# Fitting a nanobody to a greasy patch with a charged rim

How can one binder cover exposed hydrophobic side chains while also satisfying the charges and backbone groups beside them? That was the problem posed by this site on a putative acyltransferase from Bacilli.

Target sequence: MEDYLERGQVFALFDQDGTAELIGVYVLLKTRPGTMELVNLAIREEFRRKGYGKRLIKDALTRSKQAGIRTLEVGTANSSLGPLELYLKCGFRMTHLDLDFFRRHYPEPIFENEVECRDMVRLKHDL

Starting nanobody: EVQLVESGGGLVQPGRSLTLSCAASGFTFPLYLMGWYRQAPGKQRELVAAILVQVLYYADSVKGRFTISRDNAKNSIYLQMNSLRPEDTALYYCALLLLRIKSGTIRSKKYWGQGTQVTVSS

This is the structural model for those sequences.
Amino acid sequence: MEDYLERGQVFALFDQDGTAELIGVYVLLKTRPGTMELVNLAIREEFRRKGYGKRLIKDALTRSKQAGIRTLEVGTANSSLGPLELYLKCGFRMTHLDLDFFRRHYPEPIFENEVECRDMVRLKHDL
Amino acid sequence: EVQLVESGGGLVQPGRSLTLSCAASGFTFPLYLMGWYRQAPGKQRELVAAILVQVLYYADSVKGRFTISRDNAKNSIYLQMNSLRPEDTALYYCALLLLRIKSGTIRSKKYWGQGTQVTVSS
């Protein structure tokens, strides 16, 4: 269970149309001096595959830079190929793997598109 | 069953203030967005303000005049409407968006209250 209310700030992107529908959300956590982590990035199903993932990540990079942060970090599952591609395209670089992260933290195996969600892929972006 | 109960609407003169309230019940999800929408006669319903953990949105037409807030202990949100104008006249709806996030995708379900009328007129 995530406790982002006490650890971080939540940001959102809304559609610019007159109805202003929620597109997606993310959380920034300050983990140490000069470093934040991007967590819980998610897009509403209706808005997927329309470029909004890239916009959310770029918004997070801009906010982090404006706050004087020098490094933005992110983690995603080995099975989450879409998010991994988006992070790489936005200039994040892979730094390491936390092997068996999901096996250690969840009681049941998790699968995504027939791939076991097993390892946490860690990435960073220097700002 | 999710229920949203609005109150606080009424008839007021331009320049005056109102506070709308919405109490939510009937759910146990830890992540939900709440907000106020309004619909004037003959117009589409529009988002006025939204709050999750903190305020996430204000419509340009209400910035600086309206304030949304949340009381987590009561599962309630409020809309403080100051410096009311005739164009703020509308039926105001409380809305709740339950969010389930899996693998970077938000699946959501929206619930509406019955609405409370705000009329700004001399």

Numbering runs sequentially along each chain, not by an antibody scheme. Every structure and effect here came from a prediction model's assessment of the interface, not from measurement.

At the start, the binder's CDR2 lay over target Val10, Ala12 and Phe14. Its CDR3 paired with the backbone of target Ile43 and Glu45, near Arg44 and Arg48. This design was the first lead.

## Y57F/T105A

Predicted binding was weaker with Y57F/T105A. Binder Phe57 kept the tyrosine's contact with target Phe14 but lost Ala20. Binder Ala105 gave up the threonine's hydrogen bond to target Arg48 and its contact with Glu45. Each mutation removed a hydroxyl, and either could have been responsible.

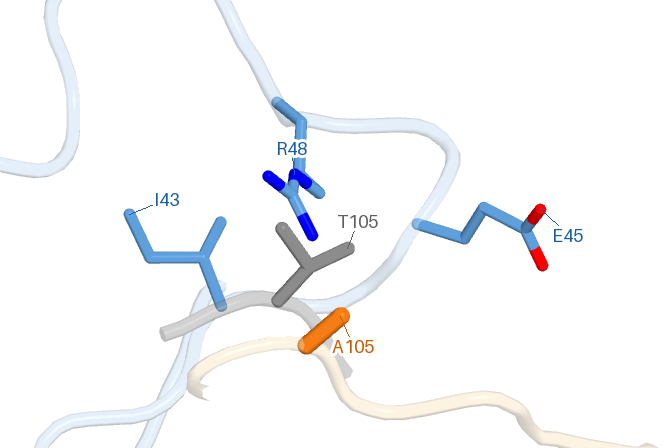
T105A is shown with the old side chain gray, the new one orange, and target Ile43, Glu45 and Arg48 blue. Only one of the repeated predictions is pictured each time, with dashes for its possible hydrogen bonds; a bond that most other predictions lack is treated as absent in the text.

## S108R

S108R came out far behind in the prediction. Binder Ser108 in CDR3 had hydrogen-bonded to target Arg44, whereas the variant could not be placed reliably. Repulsion between the two arginines was a plausible cause.

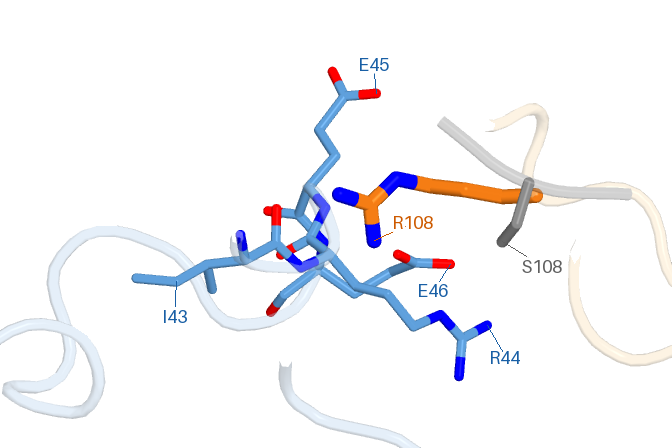
S108R is laid onto the earlier design's pose beside target Arg44 and Glu45.

## S108Y

S108Y left predicted binding about the same. Tyrosine preserved the serine's hydrogen bond to target Arg44 and also leaned against that residue, while binder Ile106 reached target Gly24. There seemed to be room for a large neutral side chain, but the starting design remained the current lead.

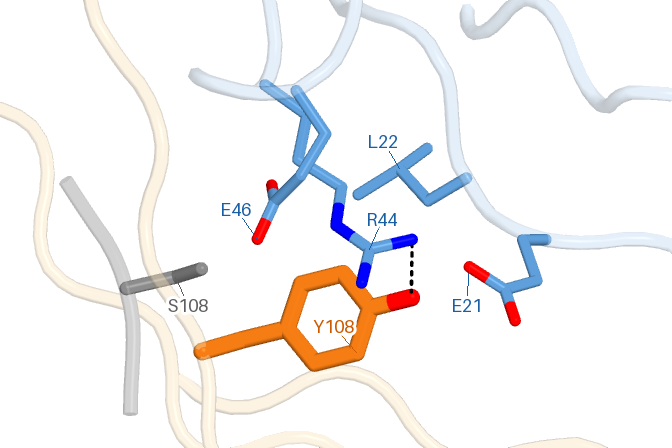
S108Y appears with target Glu21, Leu22, Arg44 and Glu46.

## L31I/L99I

The modelled interface deteriorated sharply with L31I/L99I. Binder Leu31 in CDR1 had lacked a steady partner, and Leu99 in CDR3 had only grazed target Leu22. Those sparse contacts did not explain why the variant found no dependable binding position. Isoleucine branches closer to the backbone, so loop shape may have suffered.

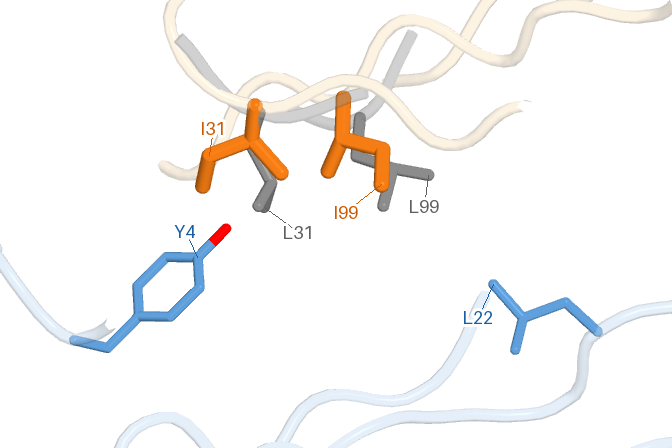
L31I/L99I is superimposed on the earlier pose near target Tyr4 and Leu22.

## L99Y/G104I

L99Y/G104I was expected to hurt badly. Binder Leu99 had made little contact, but Gly104 had used its backbone to hydrogen-bond with target Ile43 and Arg48. The variant's placement was uncertain. A branched side chain may have disturbed that close approach, although the tyrosine could also have contributed.

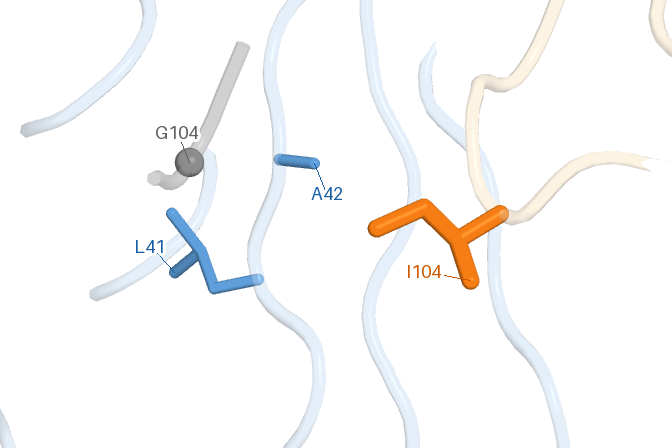
G104I is overlaid on the earlier pose with target Leu41 and Ala42.

## I101Y/I106W

With I101Y/I106W, predicted binding was much weaker. Both CDR3 isoleucines had rested against target Ala42, and binder Ile106 had also touched target Ile43 and Arg44 while forming backbone hydrogen bonds. No trustworthy arrangement emerged for the variant, perhaps because one or both rings were too bulky.

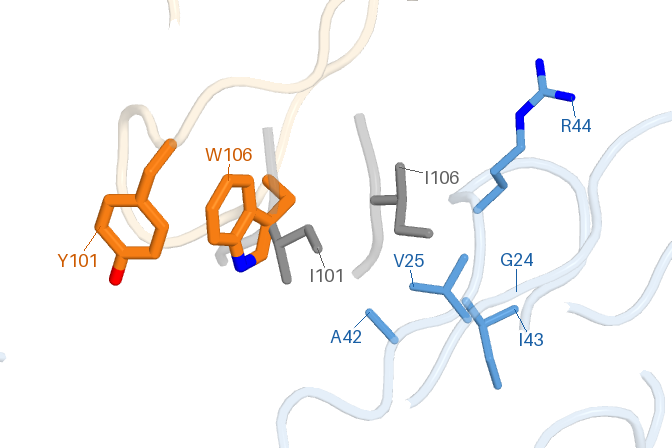
I101Y/I106W is laid onto the earlier pose near target Val25, Ala42, Ile43 and Arg44.

## Q54M/L56M

Q54M/L56M made no real difference to the prediction. In CDR2, Met54 lost the glutamine's contact with target Val10, including a hydrogen bond to its backbone. Met56 covered target Val10, Ala12 and Phe14 as leucine had. Gains elsewhere, binder Pro30 against target Glu2 and binder Leu99 against target Leu22, may have compensated. The pair was not kept.

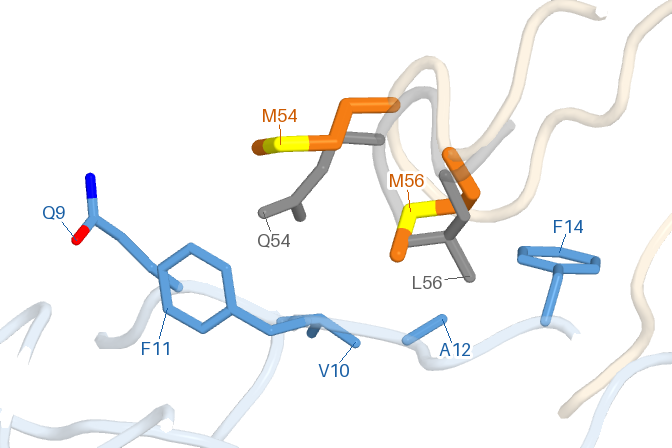
Q54M/L56M is shown with target Val10, Ala12 and Phe14.

## Y57W

The modelled interface improved with Y57W, and this variant became the current lead. The CDR2 tryptophan met target Phe14 and Ala20, just as tyrosine had, while binder Gln54 lost its hydrogen bond to the backbone of target Val10. With no new partner to explain the gain, broader coverage of the same nonpolar patch was a reasonable guess.

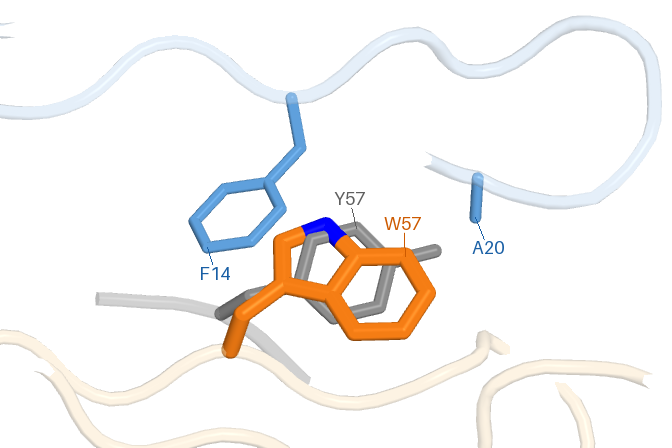
Y57W is drawn beside target Phe14 and Ala20.

## F29Y/L97M

F29Y/L97M came out ahead in the prediction and was carried forward. Binder Leu97 in CDR3 had by now only brushed target Leu22 and Arg44, whereas Met97 settled against Arg44. A flexible methionine can follow the nonpolar stem of an arginine.

In CDR1, Tyr29 just reached target Met1, where phenylalanine had no steady contact. Binder Val55 also gained target Phe11, and binder Ile106 gained target Val25. Neither mutation could take sole credit.

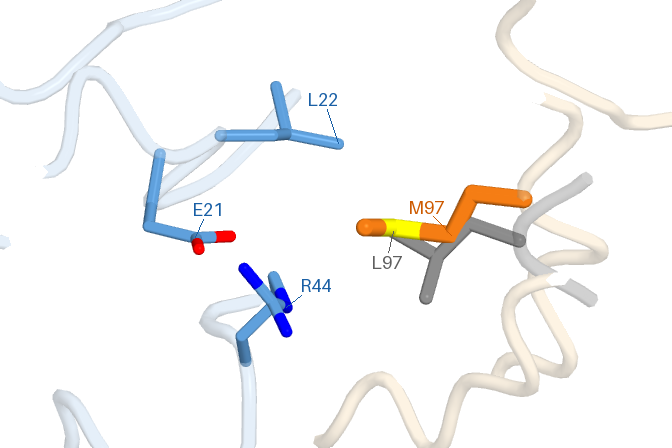
L97M appears with target Glu21, Leu22 and Arg44.

## V55M/T105D

Predicted binding became far weaker with V55M/T105D. At binder position 55 in CDR2, contact shifted from target Val10 and Phe11 to Phe11 and Ala12. Binder Asp105 formed a salt bridge with target Arg48 but lost the threonine's contact with Glu45, and binder Arg107 lost its salt bridge to that same glutamate. The new negative charge may have attracted one neighbour while repelling another, though its effect was not isolated.

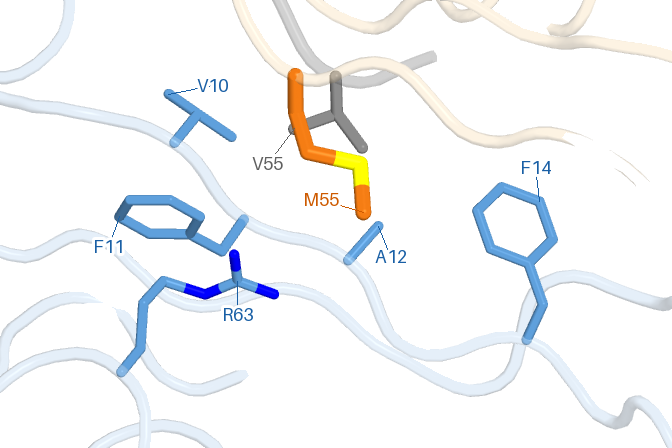
V55M is shown near target Val10, Phe11, Ala12 and Phe14.

## V55T/L99I

V55T/L99I fell behind the current lead in the prediction. Binder Thr55 exchanged the valine's contacts with target Val10 and Phe11 for contact with Ala12 and a hydrogen bond to its backbone. Binder Ile99 met target Leu22 as leucine had.

Elsewhere, binder Gln54 reached target Gln9 and binder Trp57 hydrogen-bonded to target Gln16, but binder Met97 and Ser108 both let go of target Arg44. The added hydrogen bonds apparently did not repay the losses.

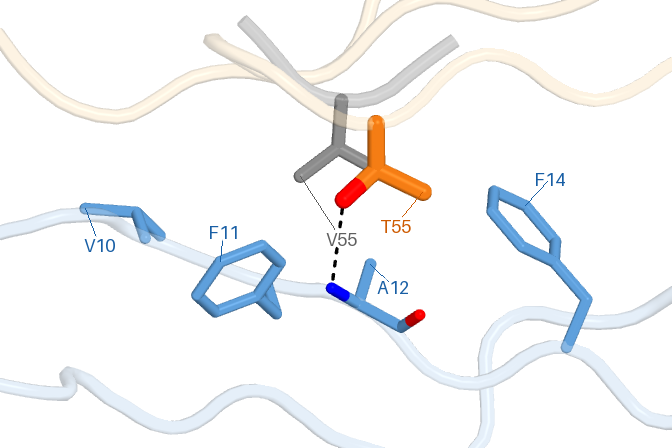
V55T is drawn with target Val10, Phe11, Ala12 and Phe14.

## W57R

W57R left the modelled interface about as good as before, and tryptophan stayed. Binder Arg57 still lay against target Phe14 but no longer reached Ala20. Binder Ala50 and Val55 lost target Phe14 and Phe11, respectively. Arginine's flat end can lie on an aromatic ring, so reach and surface may have mattered more here than hydrophobicity.

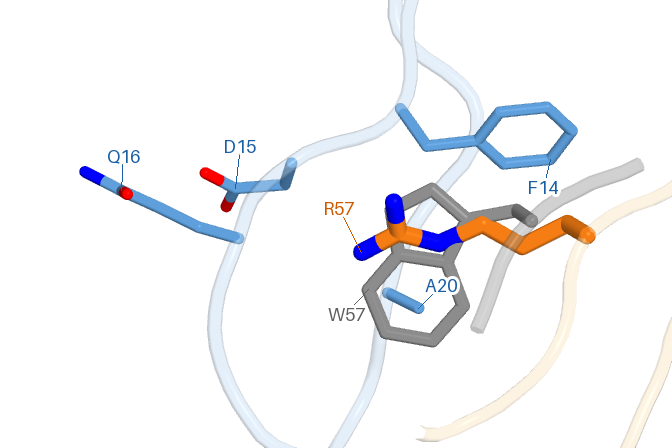
W57R appears beside target Phe14, Asp15, Gln16 and Ala20.

## S103Q/I106V

S103Q/I106V was expected to hurt binding. In CDR3, Gln103 lost the serine's faint contact with target Arg48. Val106 retained the backbone hydrogen bonds but fell short of target Val25, which isoleucine had reached, and binder Val55 lost target Val10. Thinner hydrophobic contact was a possible explanation for the pair's result.

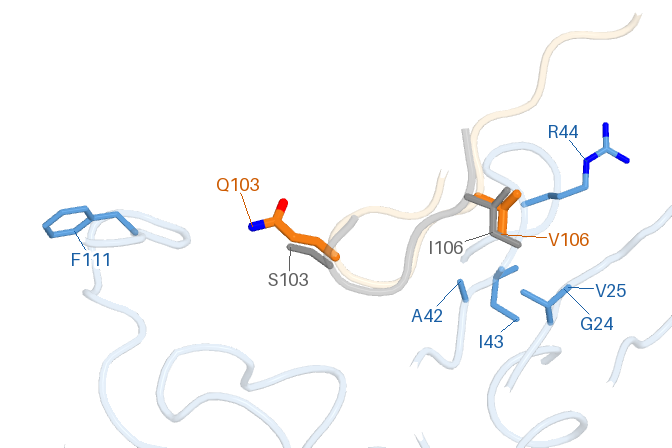
S103Q/I106V is shown with target Val25, Ala42, Ile43 and Arg44.

## M97L/R107K

M97L/R107K finished roughly level in the prediction and was not adopted. Binder Leu97 kept the methionine's contact with target Arg44 and added Leu22. Binder Lys107 only skimmed target Glu45, where arginine had formed a salt bridge. A gain and a loss may have cancelled, or both may have mattered little.

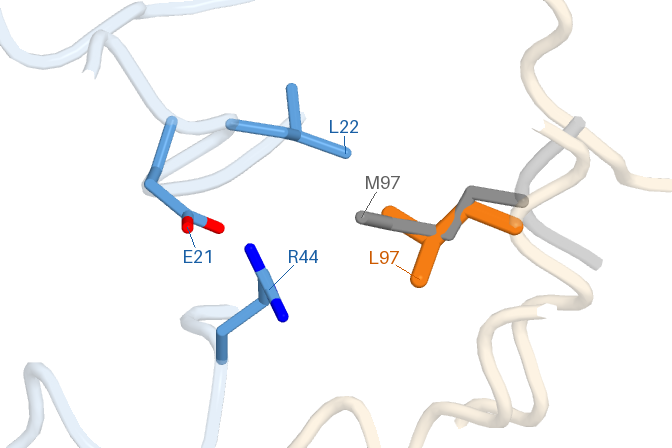
M97L is drawn near target Glu21, Leu22 and Arg44.

## L31F/I101N

Predicted binding was stronger with L31F/I101N, which became the current lead. Binder Leu31 had been touching target Met1 and Leu5, while Phe31 spanned the hydrophobic group of Leu5, Val10 and Val25. Binder Asn101 gave up the isoleucine's contact with target Met1, kept Ala42, and hydrogen-bonded to Asn40 and the backbone of Leu41.

Binder Pro30 and Leu52 gained contacts, Val55 and Ile106 shed some, and Lys110 came near the like charge of target Arg44. Both new side chains seemed suited to their surroundings, but their contributions were not separated.

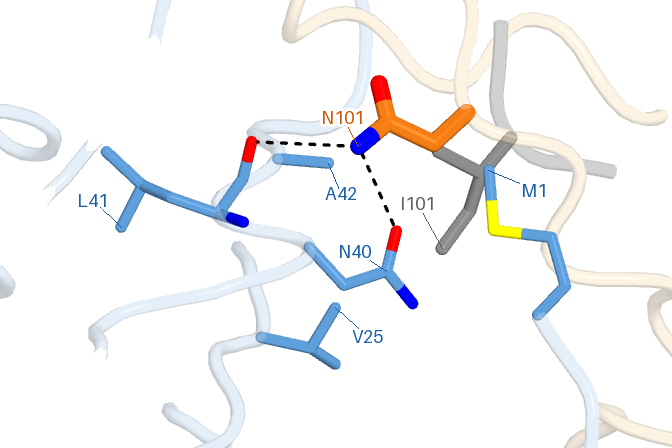
I101N appears with target Asn40, Leu41 and Ala42.

## G104V

G104V made the modelled interface deteriorate greatly. Binder Val104 kept the glycine's backbone hydrogen bond to target Ile43 and added contact with Pro83. However, binder Asn101 lost its bond to target Leu41, and binder Pro30 lost target Leu5. Making room for a branched side chain probably shifted the loop, an idea consistent with the earlier variant containing G104I.

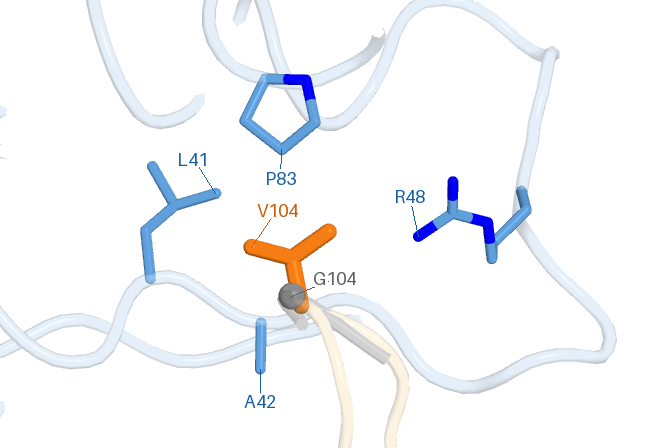
G104V is shown beside target Leu41, Ala42, Arg48 and Pro83.

## F29Y/L31F/Y57W/L97M/I101N

The best design carried F29Y/L31F/Y57W/L97M/I101N. It came out far ahead of the start in the prediction, with a confidently modelled interface.

Final nanobody: EVQLVESGGGLVQPGRSLTLSCAASGFTYPFYLMGWYRQAPGKQRELVAAILVQVLWYADSVKGRFTISRDNAKNSIYLQMNSLRPEDTALYYCALMLLRNKSGTIRSKKYWGQGTQVTVSS

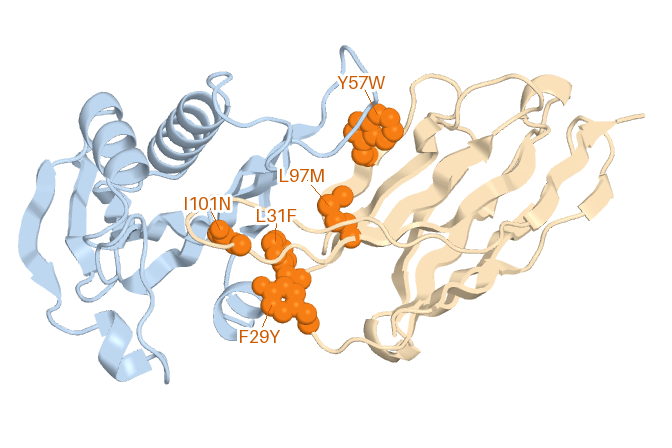
The whole final complex shows the target in pale blue, the binder in pale orange, and side chains that differ from the start as orange spheres.

## What this target wanted from a binder

Over the greasy patch, the predictions favored broad side chains: binder Phe31 against target Leu5, Val10 and Val25, and binder Trp57 against target Phe14, where arginine did about as well. Binder Val55 covered target Val10, and both paired variants replacing it fell behind.

In CDR3, they favored glycine at 104 and isoleucine at 106 for backbone pairing, with the polar Asn101, which arrived together with Phe31. Binder Thr105 and Arg107 engaged target Arg48 and Glu45. Beside target Arg44, methionine or leucine appeared acceptable at binder position 97, as did serine or tyrosine at 108.

The clearest things to avoid were a branched side chain at binder position 104 and arginine at 108. Paired mutations also cast doubt on aromatic rings at 101 and 106, aspartate at 105, and replacements for Leu99. Throughout, an added hydrogen bond or salt bridge did not guarantee stronger predicted binding when existing contacts were lost along with it.